Side-chain substitutions in a minibinder against a Cytophagales STAS/SEC14 domain-containing protein

The site considered here, on a STAS/SEC14 domain-containing protein from Cytophagales, posed a mixed chemical problem. Isoleucine, leucine, proline and tyrosine side chains lay among a glutamate, glutamines and exposed backbone groups, so a binder had to cover nonpolar surface while accommodating polar atoms that would otherwise bond to water. All structures and outcomes below were predicted computationally, and none was measured.

Target sequence: MTTQKIYESKYQRIFLDQSNAIMHNEWMEDSIQMDEEDFKSELLHLVRCVAENPVERQLIDTLNFRFIVSPQLQAWTDVEVTKKNKMNGVKKVALIMPQEYITQLSVQQALSEKEAKSLDTRFFSDMEEAKGWLLD

Starting binder, 63 residues: MLSKKKIEKRLEIFLEVLEVALENGTDYSELLKRSKKDLPPEYADKVEKRLKEVIKKKKKKKN

Target residues are labelled as such, and all others belong to the binder. In the starting model, the loop residue L2 lay against target I32 and Q33. On helix 1, K6 hydrogen-bonded to the backbone of target Q33, while R10 touched target I32 and I68, bonded to the backbone of target R66 and formed a salt bridge with target E100. I13, F14, E16, V17, L18 and V20 covered the surface around target I68, P71 and I102. On helix 2, L31 and R34 met target Y101, and D38 bonded to the backbone of target Y101 and I102. Each mutant was made from, and compared with, the best design at that point, called the parent.

The first mutant, L2V/E16I/T26S, left predicted affinity about the same and was not adopted. The shorter V2 still reached target I32 but no longer Q33, and I16 rested on target P71 as the glutamate had. In the loop, S26 gave up a marginal contact with target Y101. Elsewhere, K6 settled against target Q33, while V17 and L18 left target I102, without evident net cost.

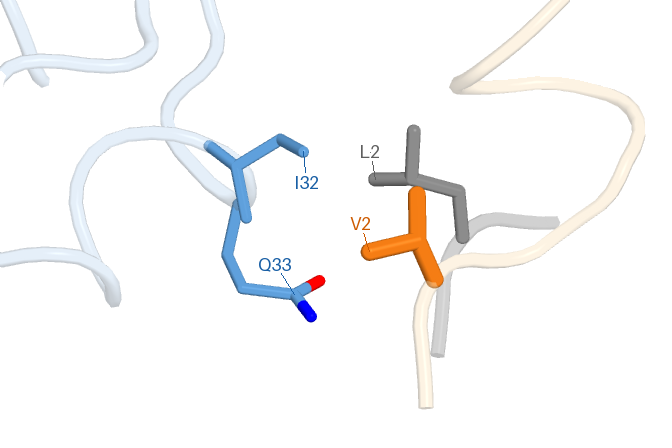
L2V beside target I32 and Q33, with the old side chain gray, the new one orange and target residues blue, as in all close-ups. Each close-up shows one of several predicted models, with close polar atoms joined by dashes; the text counts only contacts that most of the models share.

With M1Q/R10Y/A21I, predicted affinity fell sharply. The binder could not be placed reliably, so its new contacts were unknown. M1 and A21 had only grazed the target, whereas R10 had combined nonpolar contact, backbone bonding and charge pairing. Tyrosine cannot form the salt bridge to target E100, making R10Y a plausible, though not isolated, cause.

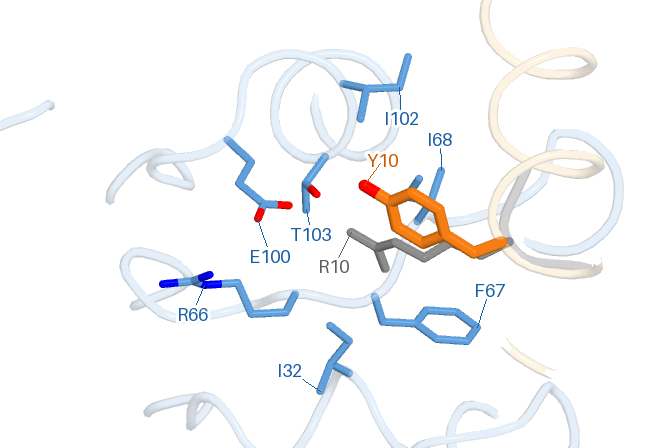
R10Y with target I32, R66, I68 and E100.

R10I/L31Y/D38L produced a large fall in predicted affinity. I10 kept only a faint contact with target I68, and L38, having no side-chain oxygen, lost the bonds to the backbone of target Y101 and I102. Y31 extended its reach from target Y101 to L105, but this apparently could not offset the removal of polar attachments from both helices.

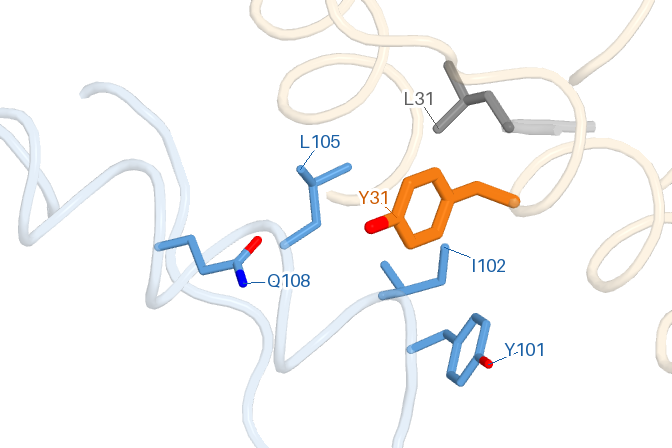
L31Y with target Y101, I102, L105 and Q108.

For M1V/L2Y/S35R, predicted affinity fell. V1 and Y2 both lost touch with target Q33, although Y2 still met target I32, and K6 lost its backbone bond. On helix 2, R35 lay more fully against target Y101 than serine had, while on helix 1 F14 moved from target I68 to L105. The pattern suggested a shifted pose whose gains did not repay its losses.

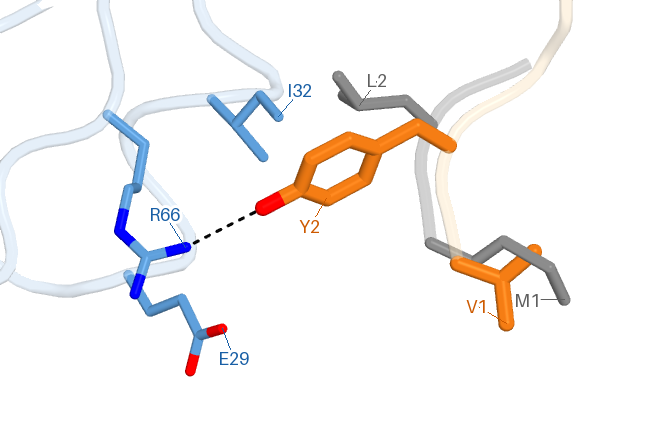
L2Y and M1V near target E29, I32 and R66, with the old binder superimposed on the new pose.

The substitutions L2I, R10K and E16Y together lowered predicted affinity. K10 preserved the positive charge but merely brushed target I32, with no salt bridge or backbone bond. Charge alone therefore seemed insufficient, perhaps because lysine lacks arginine's reach and its broad, hydrogen-bonding guanidinium group. I2 also disengaged and K6 lost its bond, while Y16 maintained the contact with target P71.

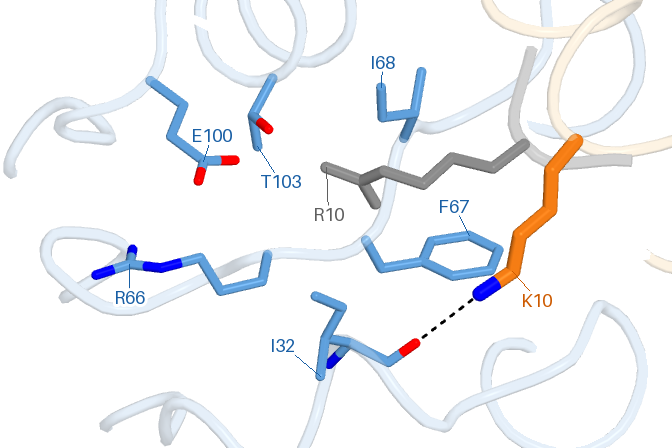
R10K with target I32, R66, I68 and E100.

When L2T, V17Y and R34Y were combined, predicted affinity dropped steeply, and no trustworthy complex emerged. In the parent, V17 had sat among target I102, L105 and S106, with its backbone bonded to target Q109. A tyrosine ring may have been too large for that space, but without a dependable pose the substitutions' roles remained open.

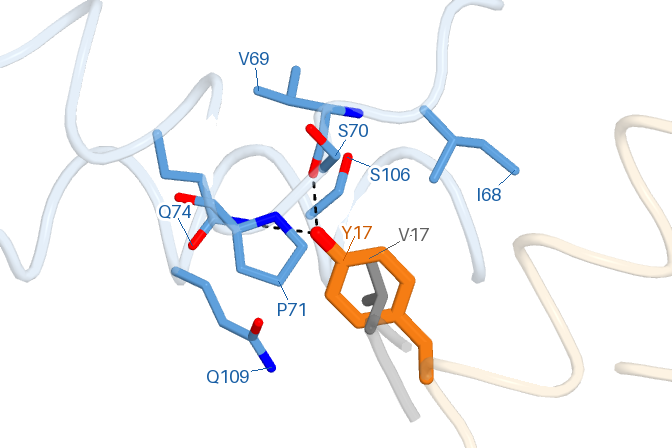
V17Y with target P71, Q74, S106 and Q109.

The L2I/R10G/I13M mutant had much lower predicted affinity. Glycine removed every interaction that R10 had made, and it also tends to destabilize helices. M13 stayed on target S70 but left I68, and I2 made no lasting contact. The nonpolar patch formed by target I32 and I68 thus lost much of its cover.

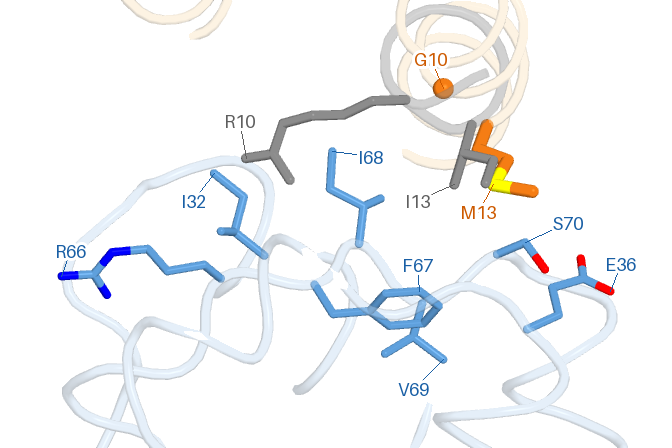
R10G and I13M with target I32, R66, I68 and S70.

L2I/E16Q/A21H brought a fall in predicted affinity. On helix 1, H21 engaged target L105 and Q109 through both packing and hydrogen bonds, where alanine had hardly reached them, and Q16 remained on target P71. However, I2 left target Q33, F14 left target I68, and V17 and L18 left target I102. The histidine may have gained its contacts at the edge by displacing the centre of the helix.

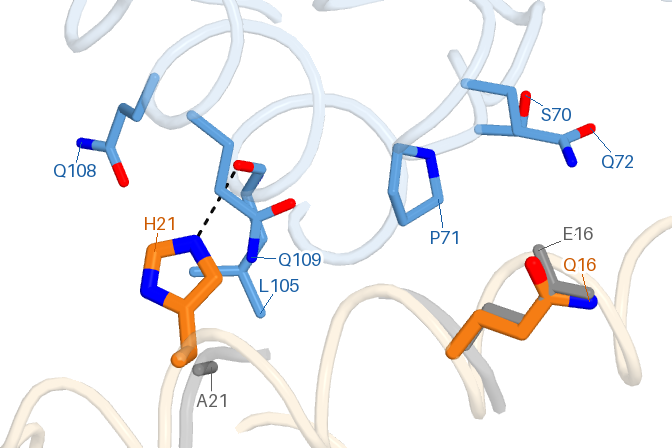
A21H and E16Q with target P71, L105 and Q109.

After L11I, N24R and D38Q, predicted affinity was essentially unchanged, and the parent was retained. Position 11 stayed out of the interface, and R24 only skimmed target Q109 and S112. Q38 preserved the aspartate's bonds to the backbone of target Y101 and I102 and added packing against Y101, suggesting that those bonds did not require a negative charge.

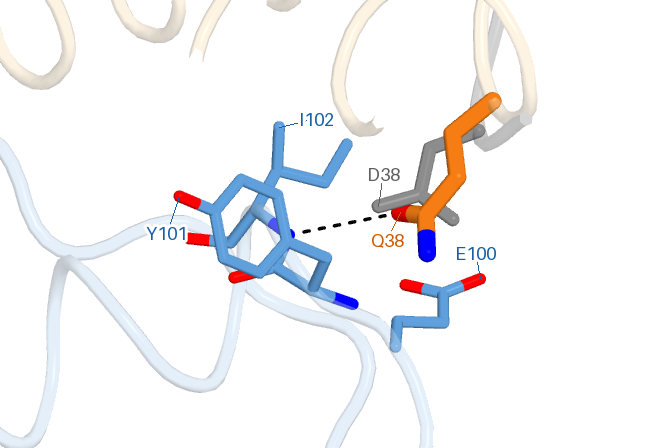
D38Q with target E100, Y101 and I102.

With F14M/E16A/R34Q, predicted affinity rose, and this mutant became the parent. The partners stayed the same: M14 met target I68 and I102, A16 met target P71, and Q34 met target Y101. S35 gained contact with target I102. Flexible methionine may have fitted between the isoleucines more easily than a rigid ring, and alanine favors helices, but the contacts neither clearly explained the rise nor singled out a substitution.

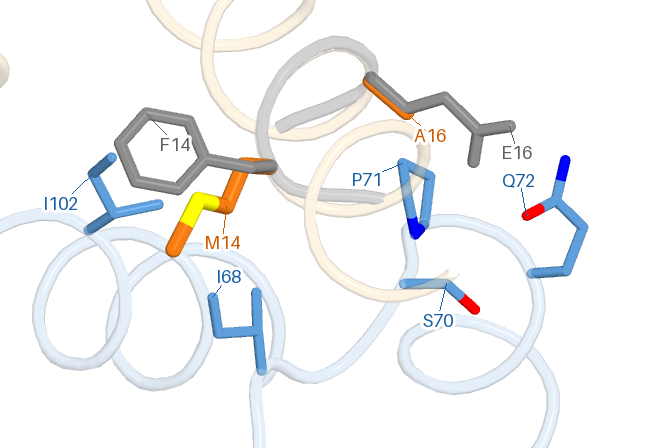
F14M and E16A with target I68, P71 and I102.

Introducing K6L, V17L and A21L cut predicted affinity severely. L6 touched target Q33 but could not replace the lysine's hydrogen bond. L17 kept target L105 and S106 while losing I102 and the backbone bond to target Q109. Although L21 gained a fuller contact with target L105, L18 left target I102 and V20 left target P71, as though the added bulk had propped helix 1 away.

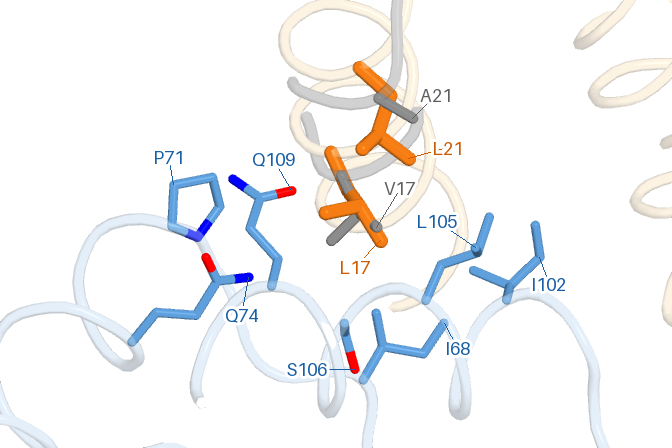
V17L and A21L with target I102, L105, S106 and Q109.

M1H/L31A/D38Q raised predicted affinity, and all three substitutions passed into the new parent. D38 had touched target E100 and, in this background, bonded only to the backbone of target Y101. Q38 bonded to the backbone of target Y101 and I102 and also to target E100 and T103, consistent with an amide that both accepts and donates hydrogen bonds. A31 largely withdrew from target Y101, which E30 now met. H1 remained peripheral, and K6 added a bond to the side chain of target Q33. Since D38Q had earlier appeared in a neutral mutant, any benefit from it probably depended on its surroundings.

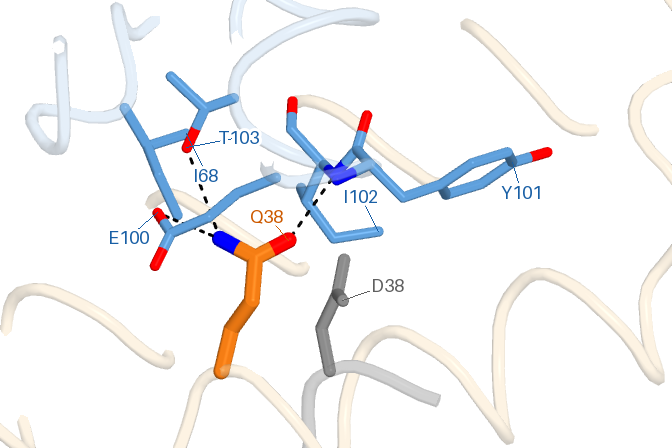
D38Q with target I68, E100, Y101, I102 and T103.

In the I13D/M14I/Q34K mutant, predicted affinity declined. D13 still lay against target I68 and S70 but placed a negative charge near target E36, a likely repulsion despite a new salt bridge from K9 to that glutamate. I14 and K34 kept their predecessors' partners. Elsewhere, E30 left target Y101 and Q38 lost its bond to target T103.

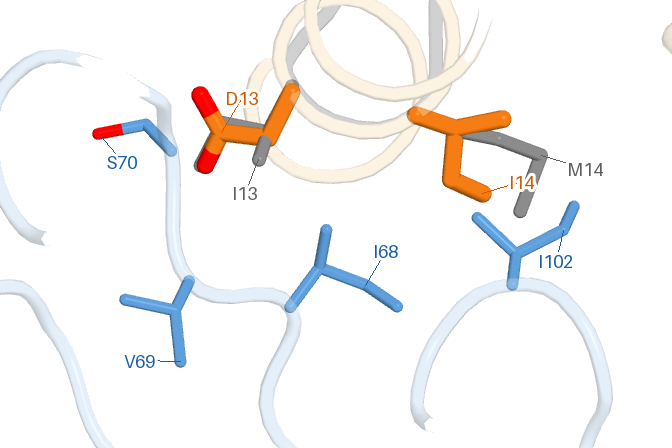
I13D and M14I with target I68, V69, S70 and I102.

R10V/E30N/Q38S sent predicted affinity far below the parent's. V10 made none of the arginine's contacts, and the short S38 bonded only to target E100, abandoning the neighboring backbone. N30 scarcely reached target Y101, and L2 came away from target I32 and Q33. The simultaneous losses at positions 10 and 38 probably accounted for the size of the fall.

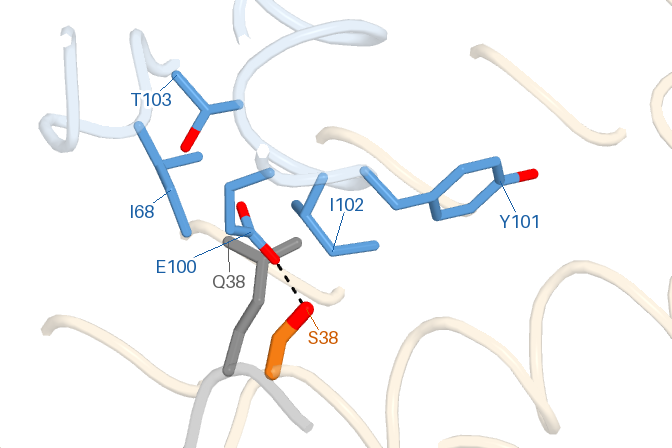
Q38S with target E100, Y101, I102 and T103.

For L2Y/A16L/Q38N, predicted affinity went down. Asparagine carries the same amide as glutamine on a chain one carbon shorter, yet N38 retained only the bond to target E100, so reach appeared to matter. R10 also lost its salt bridge and its contact with target I32. Y2 gave up target Q33, whereas L16 stayed on target P71.

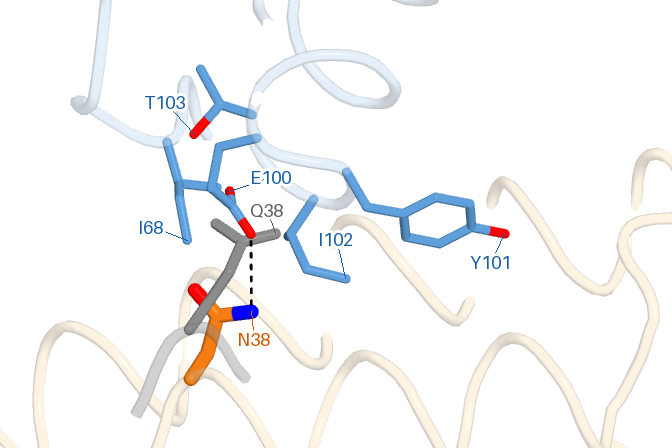
Q38N with target E100, Y101, I102 and T103.

Combining L2I, R10E and Q38T led to a steep fall in predicted affinity. Neither I2 nor E10 held any persistent contact, and the charge reversal replaced the partner of target E100 with a group expected to repel it. Short, branched T38 only grazed target E100 and I102 and reproduced none of the glutamine's hydrogen bonds.

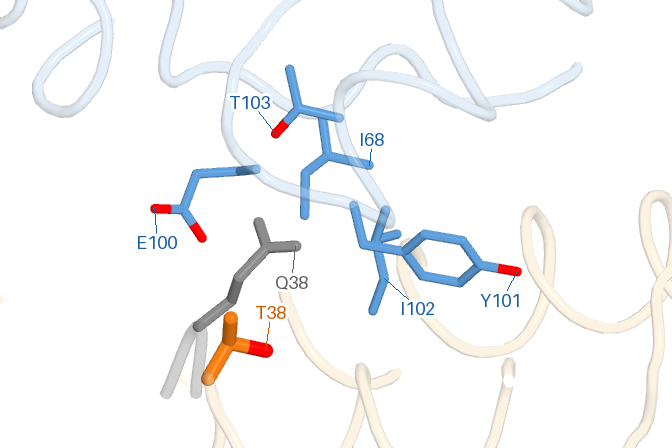
Q38T with target E100, Y101, I102 and T103.

With R10L/V17S/A31Y, predicted affinity fell heavily. L10 made just a glancing contact with target I68, indicating again that hydrocarbon alone could not stand in for arginine. The small, polar S17 lost the valine's packing against target I102, L105 and S106. Y31 reached target I102 and L105, but, as before, a ring there did not rescue a mutant lacking R10.

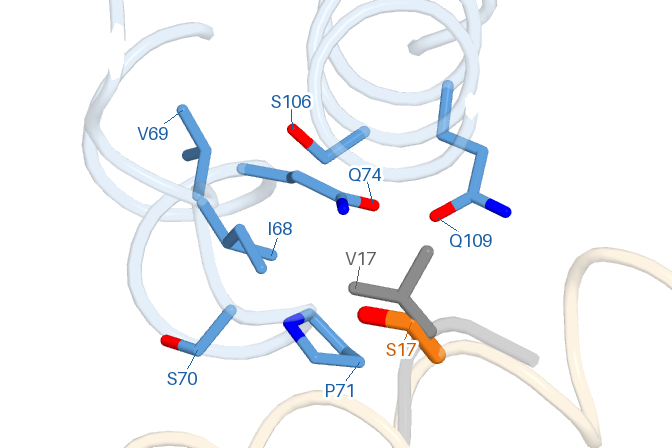
V17S with target V69, P71, S106 and Q109.

L2I/M14W/V20N greatly reduced predicted affinity. W14 met target I68 and I102 as methionine had, N20 had only slight contact with target Q109 where valine had packed, and I2 left target Q33. On helix 2, Q38 lost its bond to target E100 and E30 left target Y101. The bulky indole may have disturbed that helix, although the contacts did not fully explain so large a fall.

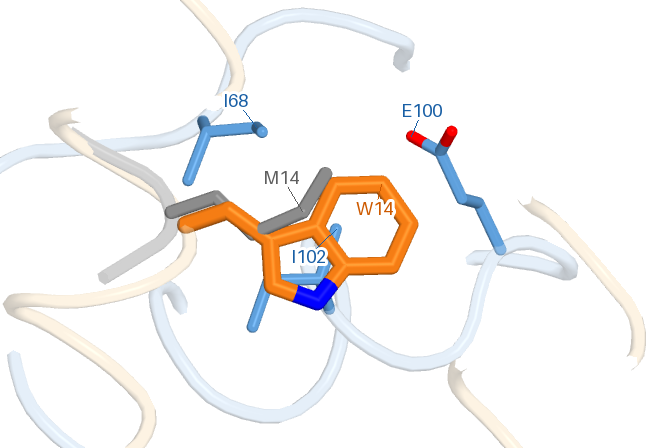
M14W with target I68, E100 and I102.

The best design overall carried F14M, E16A and R34Q together with M1H, L31A and D38Q. Its predicted affinity was far above that of the starting binder, and its interface was modelled with confidence.

Final binder: HLSKKKIEKRLEIMLAVLEVALENGTDYSEALKQSKKQLPPEYADKVEKRLKEVIKKKKKKKN

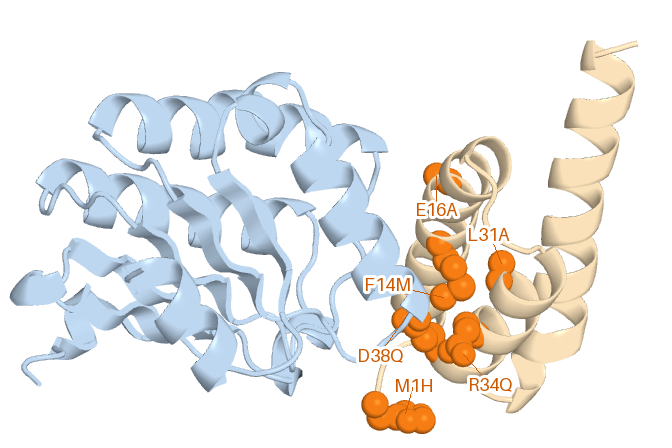
The final complex, with the target pale blue, the binder pale orange and side chains that differ from the start as orange spheres.

Because substitutions were always made in groups, the preferences at individual positions remained inferences. The predictions favored polar attachments on both helices around target E100. At position 10 they favored arginine, which joined that glutamate to the backbone of target R66 while covering target I32 and I68; every mutant that replaced it fared worse, even with lysine. At position 38 they favored a side chain able to bond to the backbone of target Y101 and I102. Aspartate served, glutamine made the fullest network in the design with A31, and asparagine, serine, threonine and leucine all lost those bonds.

Along helix 1, the predictions favored nonpolar side chains of moderate size: I13 and M14 over target I68, V17 and L18 at target I102, and V20 against target Q109. L2 and K6 held the end near target Q33, and E30 and Q34 lay against target Y101, whereas position 16 reached target P71 with every residue tried. The features to avoid, judging by predicted affinity, were an acid at position 13 near target E36, tryptophan at 14, larger or polar replacements for V17, added bulk at 21, and new peripheral contacts gained at the expense of those around target I68, E100 and I102.